Client: My target is the bacterial UPF0102 protein B5E84_09530: MNNRRKGSIREHLAAAYLAEQGLEILEYNYRTARGEIDLVAREGDTLVFVEVKYRKDSRMGFPQEAVTRSKQQTIRQTAAAYLAERTEGAGHPCRFDVVAVLGEEITWIRNAF

The starting binder is this antibody Fv: VH: QVQLQESGPGLVKPSETLSLTCTVSGFSVSDYPWHWVRQAPGKGLEWLGVIFRNELTKYNTPFTSRLTISVDTSKNQFSLKLSSVTAADTAVYYCARIDNLYFDHWGQGTLVTVSS VL: EIVLTQSPDFQSVTPKEKVTITCRASQSVYTALHWYQQKPDQSPKLLIKHASTLVSGIPSRFSGSGSGTDFTLTINSLEAEDAATYYCQQSDQFPWTFGQGTKLEIK

Where do they meet?

Consultant: At a target helix bearing His12, Ala16, Tyr17 and Glu20, and at a nearby stretch comprising Glu104, Glu105 and Ile106. Binder residues are marked HC or LC for heavy or light chain, numbered sequentially along each. Every structure and outcome here is computed, and none is measured.

Client: Would LC Tyr30 to Asn be worth keeping?

Consultant: No, predicted binding declines. In CDR-L1, the tyrosine rests against target His12 and hydrogen-bonds to it. The mutant has no reliable pose, but asparagine is probably too small to replace the ring.

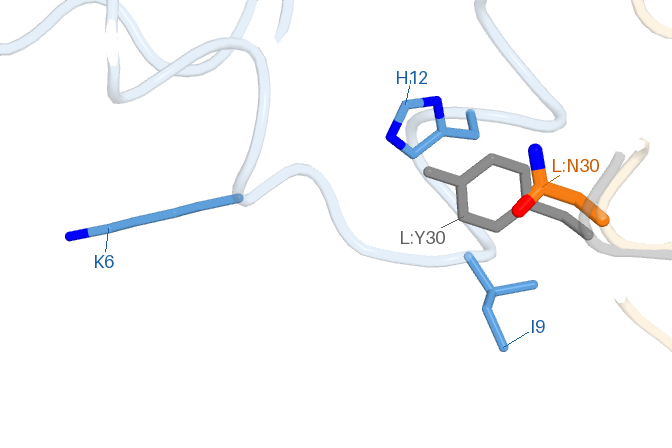
LC Tyr30 (gray) to Asn (orange), with target Lys6, Ile9 and His12 in blue. These views use one predicted model apiece and draw its polar contacts as dashes; the text follows the consensus of the predictions, so the two can differ.

Client: Would HC Phe52 to Asp make the binder better?

Consultant: Probably not; the prediction is worse. This CDR-H2 ring covers target Glu20, Gln21 and Gly22. Aspartate's placement is uncertain, but it likely gives up that cover while bringing negative charge near Glu20.

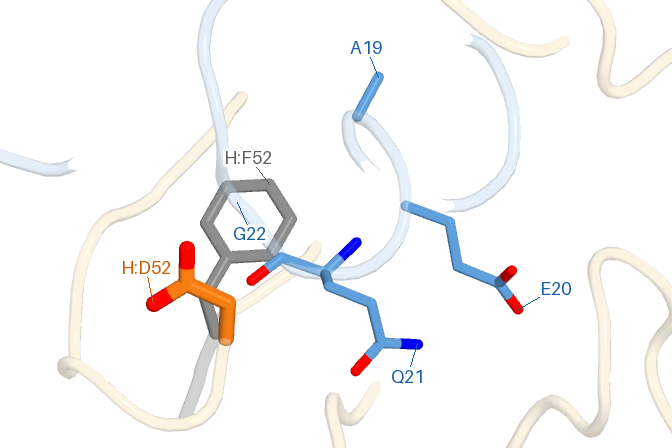
HC Phe52 to Asp, overlaid on the earlier pose beside target Glu20, Gln21 and Gly22.

Client: Does binding go down after LC Lys49 to Tyr?

Consultant: Yes, it is predicted to fall sharply. This framework lysine forms a salt bridge with target Glu105. No dependable pose emerges for the mutant, but neutral tyrosine cannot supply that charge pairing, which plausibly explains the drop.

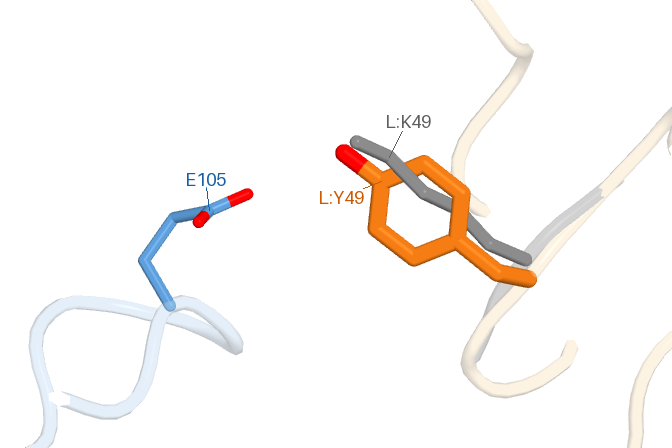
LC Lys49 to Tyr, overlaid on the earlier pose beside target Glu105.

Client: Good or bad for binding: LC Ala32 to Leu?

Consultant: Good, with a large predicted gain, making this the best design so far. The CDR-L1 alanine scarcely reaches target Leu13, whereas leucine nestles against it, probably burying more hydrophobic surface. Nearby, target His12 trades its hydrogen bond with LC Tyr30 for one with LC Asp92, which also packs against it.

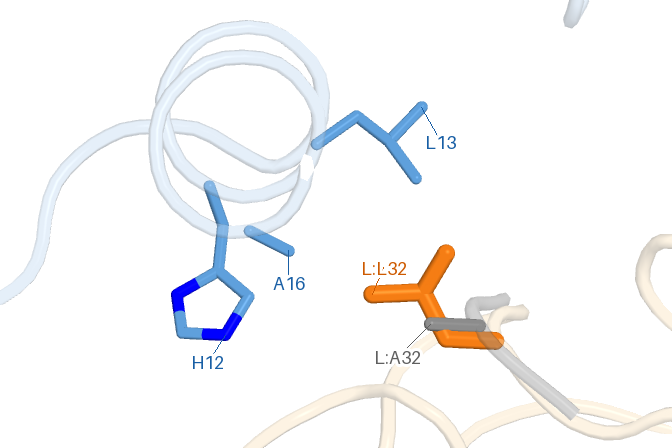
LC Ala32 to Leu, with target His12, Leu13 and Ala16.

Client: With that leucine carried forward, is LC Tyr30 to Arg worth adopting?

Consultant: No, predicted binding declines steeply. The tyrosine now lies against target Ile9 and His12, and the mutant cannot be placed reliably. Since asparagine also does worse, the ring's packing seems to matter, even without its hydrogen bond.

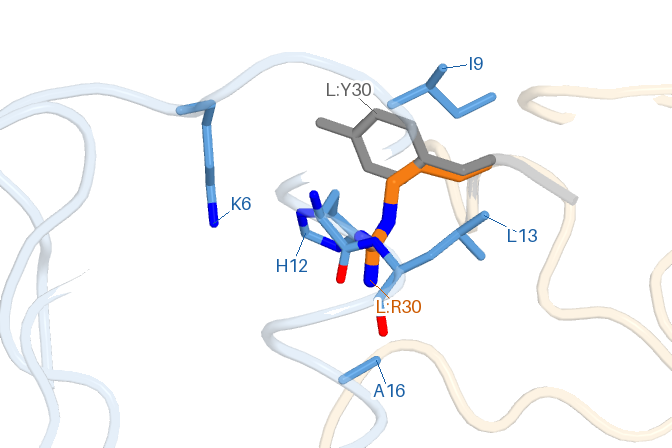
LC Tyr30 to Arg, overlaid on the earlier pose beside target Lys6, Ile9 and His12.

Client: Would LC Thr53 to Leu improve the binder?

Consultant: Probably not; the prediction is about the same, so threonine stays. In CDR-L2, it hydrogen-bonds to target Glu104, while leucine simply leans on that residue. The bond appears replaceable by packing.

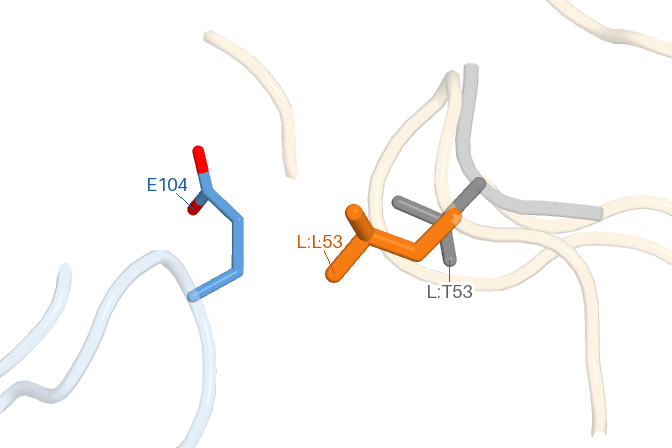
LC Thr53 to Leu, with target Glu104.

Client: Does binding drop with HC Phe52 to Glu?

Consultant: Yes, the predicted drop is large. The ring's contact with target Glu20 through Gly22 gives way to an uncertain pose. As with aspartate, repulsion from Glu20 is a reasonable inference.

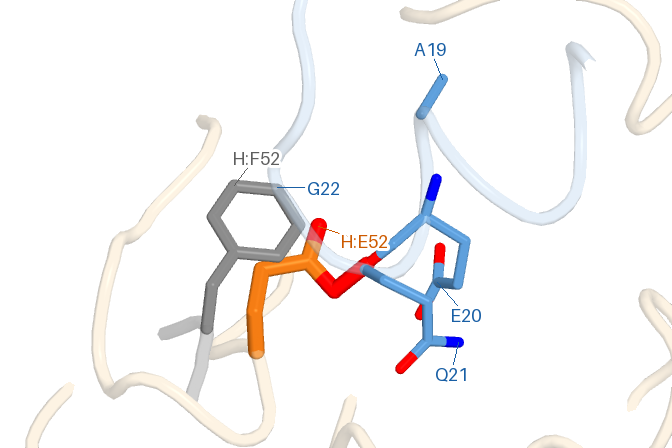
HC Phe52 to Glu, with target Ala19 through Gly22.

Client: Is LC His50 to Lys good or bad?

Consultant: Bad, by the prediction. The CDR-L2 histidine sits against target Glu104. Lysine keeps that contact and adds a hydrogen bond to the same residue's backbone, so the contacts do not explain the decline. Opposite charges alone guarantee no gain.

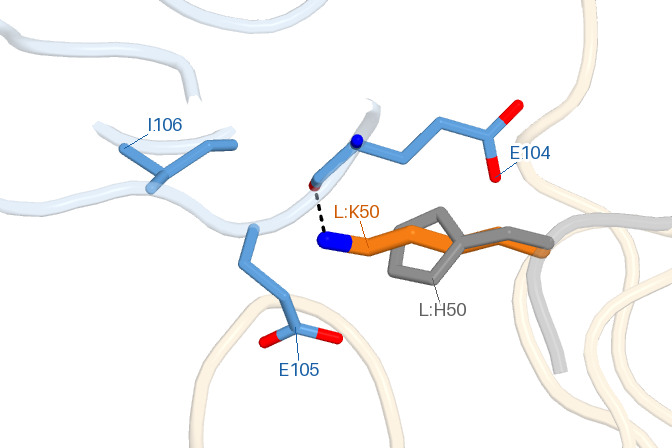
LC His50 to Lys, with target Glu104, Glu105 and Ile106.

Client: Would LC Asp92 to Gly be worth keeping?

Consultant: Not especially; predicted binding barely changes, and aspartate stays. This CDR-L3 position loses its hydrogen bond and packing with target His12, and glycine only grazes target Ala16. However, LC Tyr30 regains its bond to His12 and HC His35 forms one with target Glu20, which may compensate.

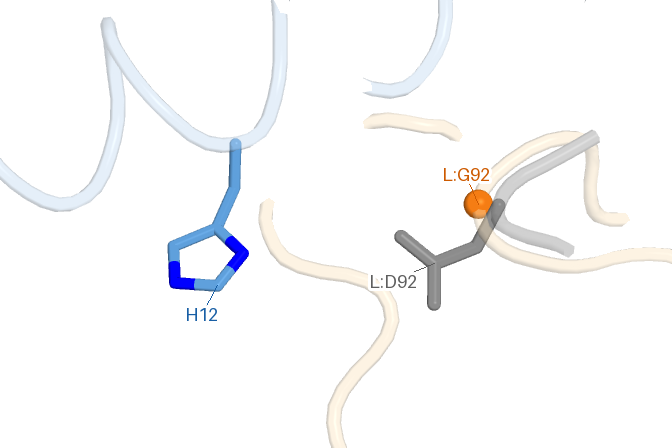
LC Asp92 to Gly, with target His12.

Client: Would HC Ile98 to Ser make the binder better?

Consultant: Probably, yes. Predicted binding improves, and this becomes the best design so far. In CDR-H3, isoleucine merely presses against target Glu20. Serine hydrogen-bonds to it, and the backbone of HC Asp99 now does too. A carboxylate at an interface gives up contact with water, so polar partners likely suit it better than hydrocarbon does here.

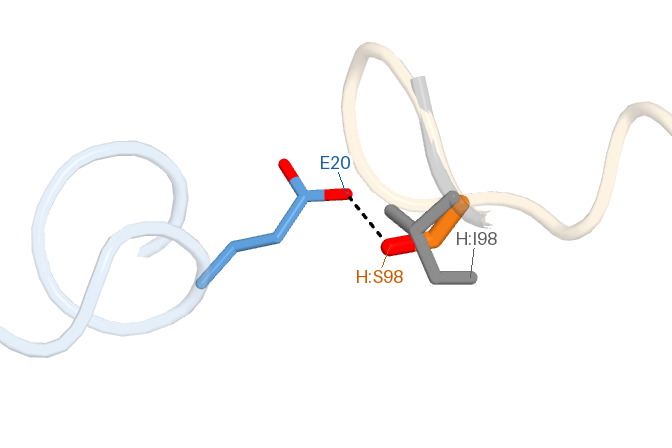
HC Ile98 to Ser, with target Glu20.

Client: Keeping that serine, does binding go down after HC Phe52 to Arg?

Consultant: No, it is predicted to stay level, so phenylalanine remains. Arginine still covers target Glu20 through Gly22 and hydrogen-bonds to the backbone of target Ala19. HC Leu56 gains contact with target Gly22, and HC Arg53 with target Trp108, though it also nears the like-charged target Arg110. Meanwhile, HC Asn54 and HC Asn100 lose their bonds to target Glu43 and Glu105, respectively. Gains and losses may cancel.

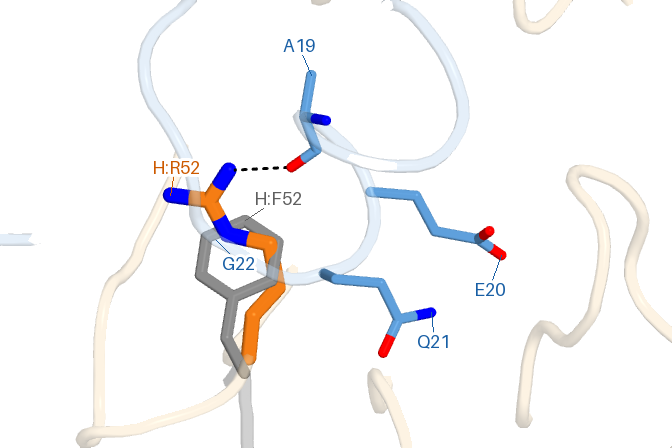
HC Phe52 to Arg, with target Ala19 through Gly22.

Client: Good or bad: HC Asn100 to Asp?

Consultant: Bad, with a large predicted loss. This CDR-H3 asparagine hydrogen-bonds to target Glu105. The mutant's pose is unresolved, but aspartate replaces a hydrogen-bond donor with a negative charge, which this acidic patch probably repels.

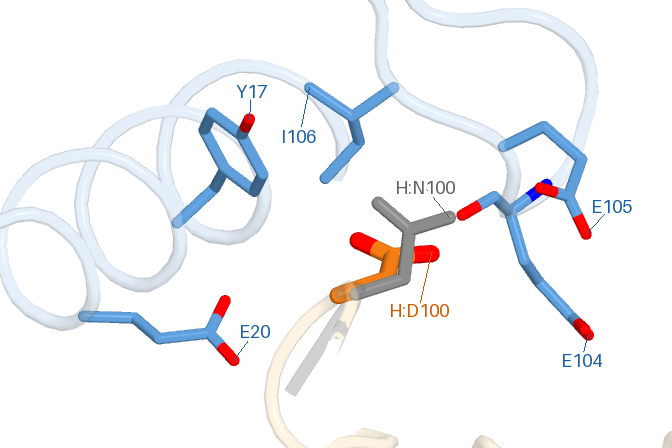
HC Asn100 to Asp, overlaid on the earlier pose beside target Glu20, Glu104 and Glu105.

Client: Is the substitution HC Leu101 to Lys worth adopting?

Consultant: Not especially; predicted binding hardly moves, so leucine stays. This CDR-H3 residue touches target Ala16, Tyr17 and Glu20, and its backbone hydrogen-bonds to Glu20. Lysine keeps all but the Glu20 packing and adds a bond to the backbone of target Leu13. HC Asn100 swaps its bond with target Glu105 for backbone-mediated ones with target Glu20 and Glu104, and LC Thr53 settles against Glu104. The preserved contacts may be what counts.

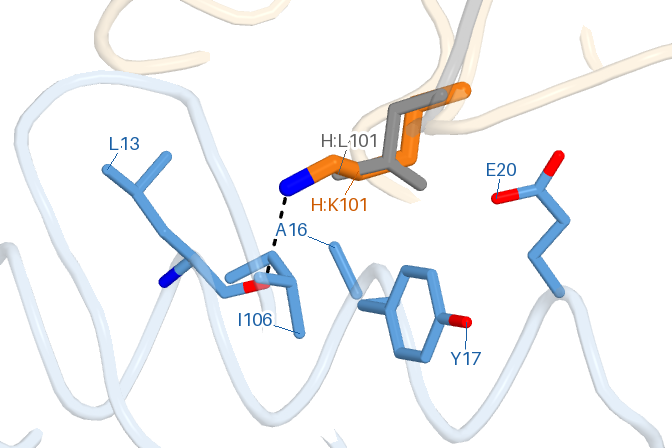
HC Leu101 to Lys, with target Leu13, Ala16, Tyr17 and Glu20.

Client: Would HC Arg53 to Trp improve things?

Consultant: Probably not; predicted binding is worse. The CDR-H2 arginine only brushes target Gln21 and Trp108. Tryptophan bonds to the Gln21 backbone and lies against target Arg110, while HC Asn100 loses its bond to target Glu105. Mutants that stay level lose that bond too, so the cause is unclear.

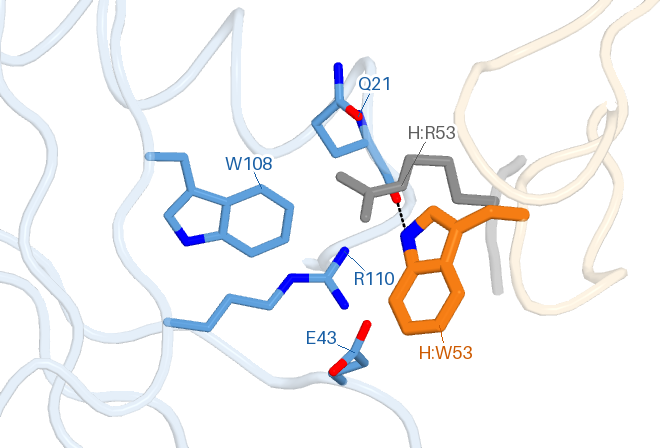
HC Arg53 to Trp, with target Gln21, Trp108 and Arg110.

Client: Does binding fall with HC Leu101 to Tyr?

Consultant: No, it holds level in the prediction, and leucine again stays. Tyrosine keeps the contacts with target Ala16 and Tyr17 and the backbone bond to target Glu20. It trades packing on Glu20 for target Leu13 and Ile106, and bonds to the Leu13 backbone. HC Asn100 releases target Glu105 and bonds to Glu20 through its backbone. This position seems to accept varied long side chains.

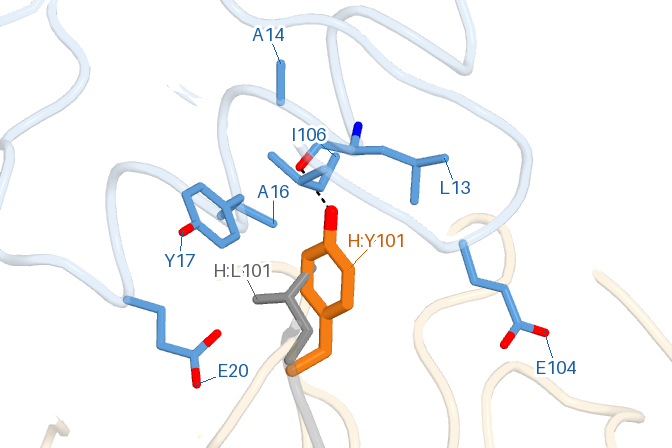
HC Leu101 to Tyr, with target Leu13, Ala16, Tyr17, Glu20 and Ile106.

Client: Which design is best overall?

Consultant: The one combining LC Ala32 to Leu with HC Ile98 to Ser. It is predicted to bind far better than the start, with a confidently modelled interface: VH: QVQLQESGPGLVKPSETLSLTCTVSGFSVSDYPWHWVRQAPGKGLEWLGVIFRNELTKYNTPFTSRLTISVDTSKNQFSLKLSSVTAADTAVYYCARSDNLYFDHWGQGTLVTVSS VL: EIVLTQSPDFQSVTPKEKVTITCRASQSVYTLLHWYQQKPDQSPKLLIKHASTLVSGIPSRFSGSGSGTDFTLTINSLEAEDAATYYCQQSDQFPWTFGQGTKLEIK

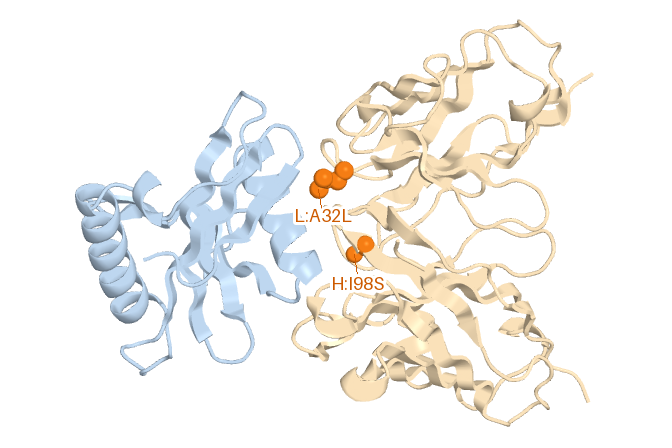
The whole complex, with the target pale blue, the binder pale orange, and LC Leu32 and HC Ser98 as orange spheres.

Client: So what does this target want from a binder?

Consultant: Along the target helix, the predictions favor hydrophobic packing: leucine at LC 32 toward Leu13, tyrosine at LC 30 against His12, and phenylalanine at HC 52 over Glu20 through Gly22, where arginine is also tolerated. For target Glu20 they favor hydrogen bonds, from a small hydroxyl side chain at HC 98 and from the CDR-H3 backbone. LC Phe94 and LC Trp96 also flank it, though neither is varied. At target Glu105, they favor a positive charge at LC 49 and a neutral amide at HC 100.

LC 53, LC 92 and HC 101 have some latitude. The predictions argue against acids at HC 52 or HC 100, against losing the LC Tyr30 ring or the LC Lys49 charge, and against lysine at LC 50 or tryptophan at HC 53, despite the new contacts those make.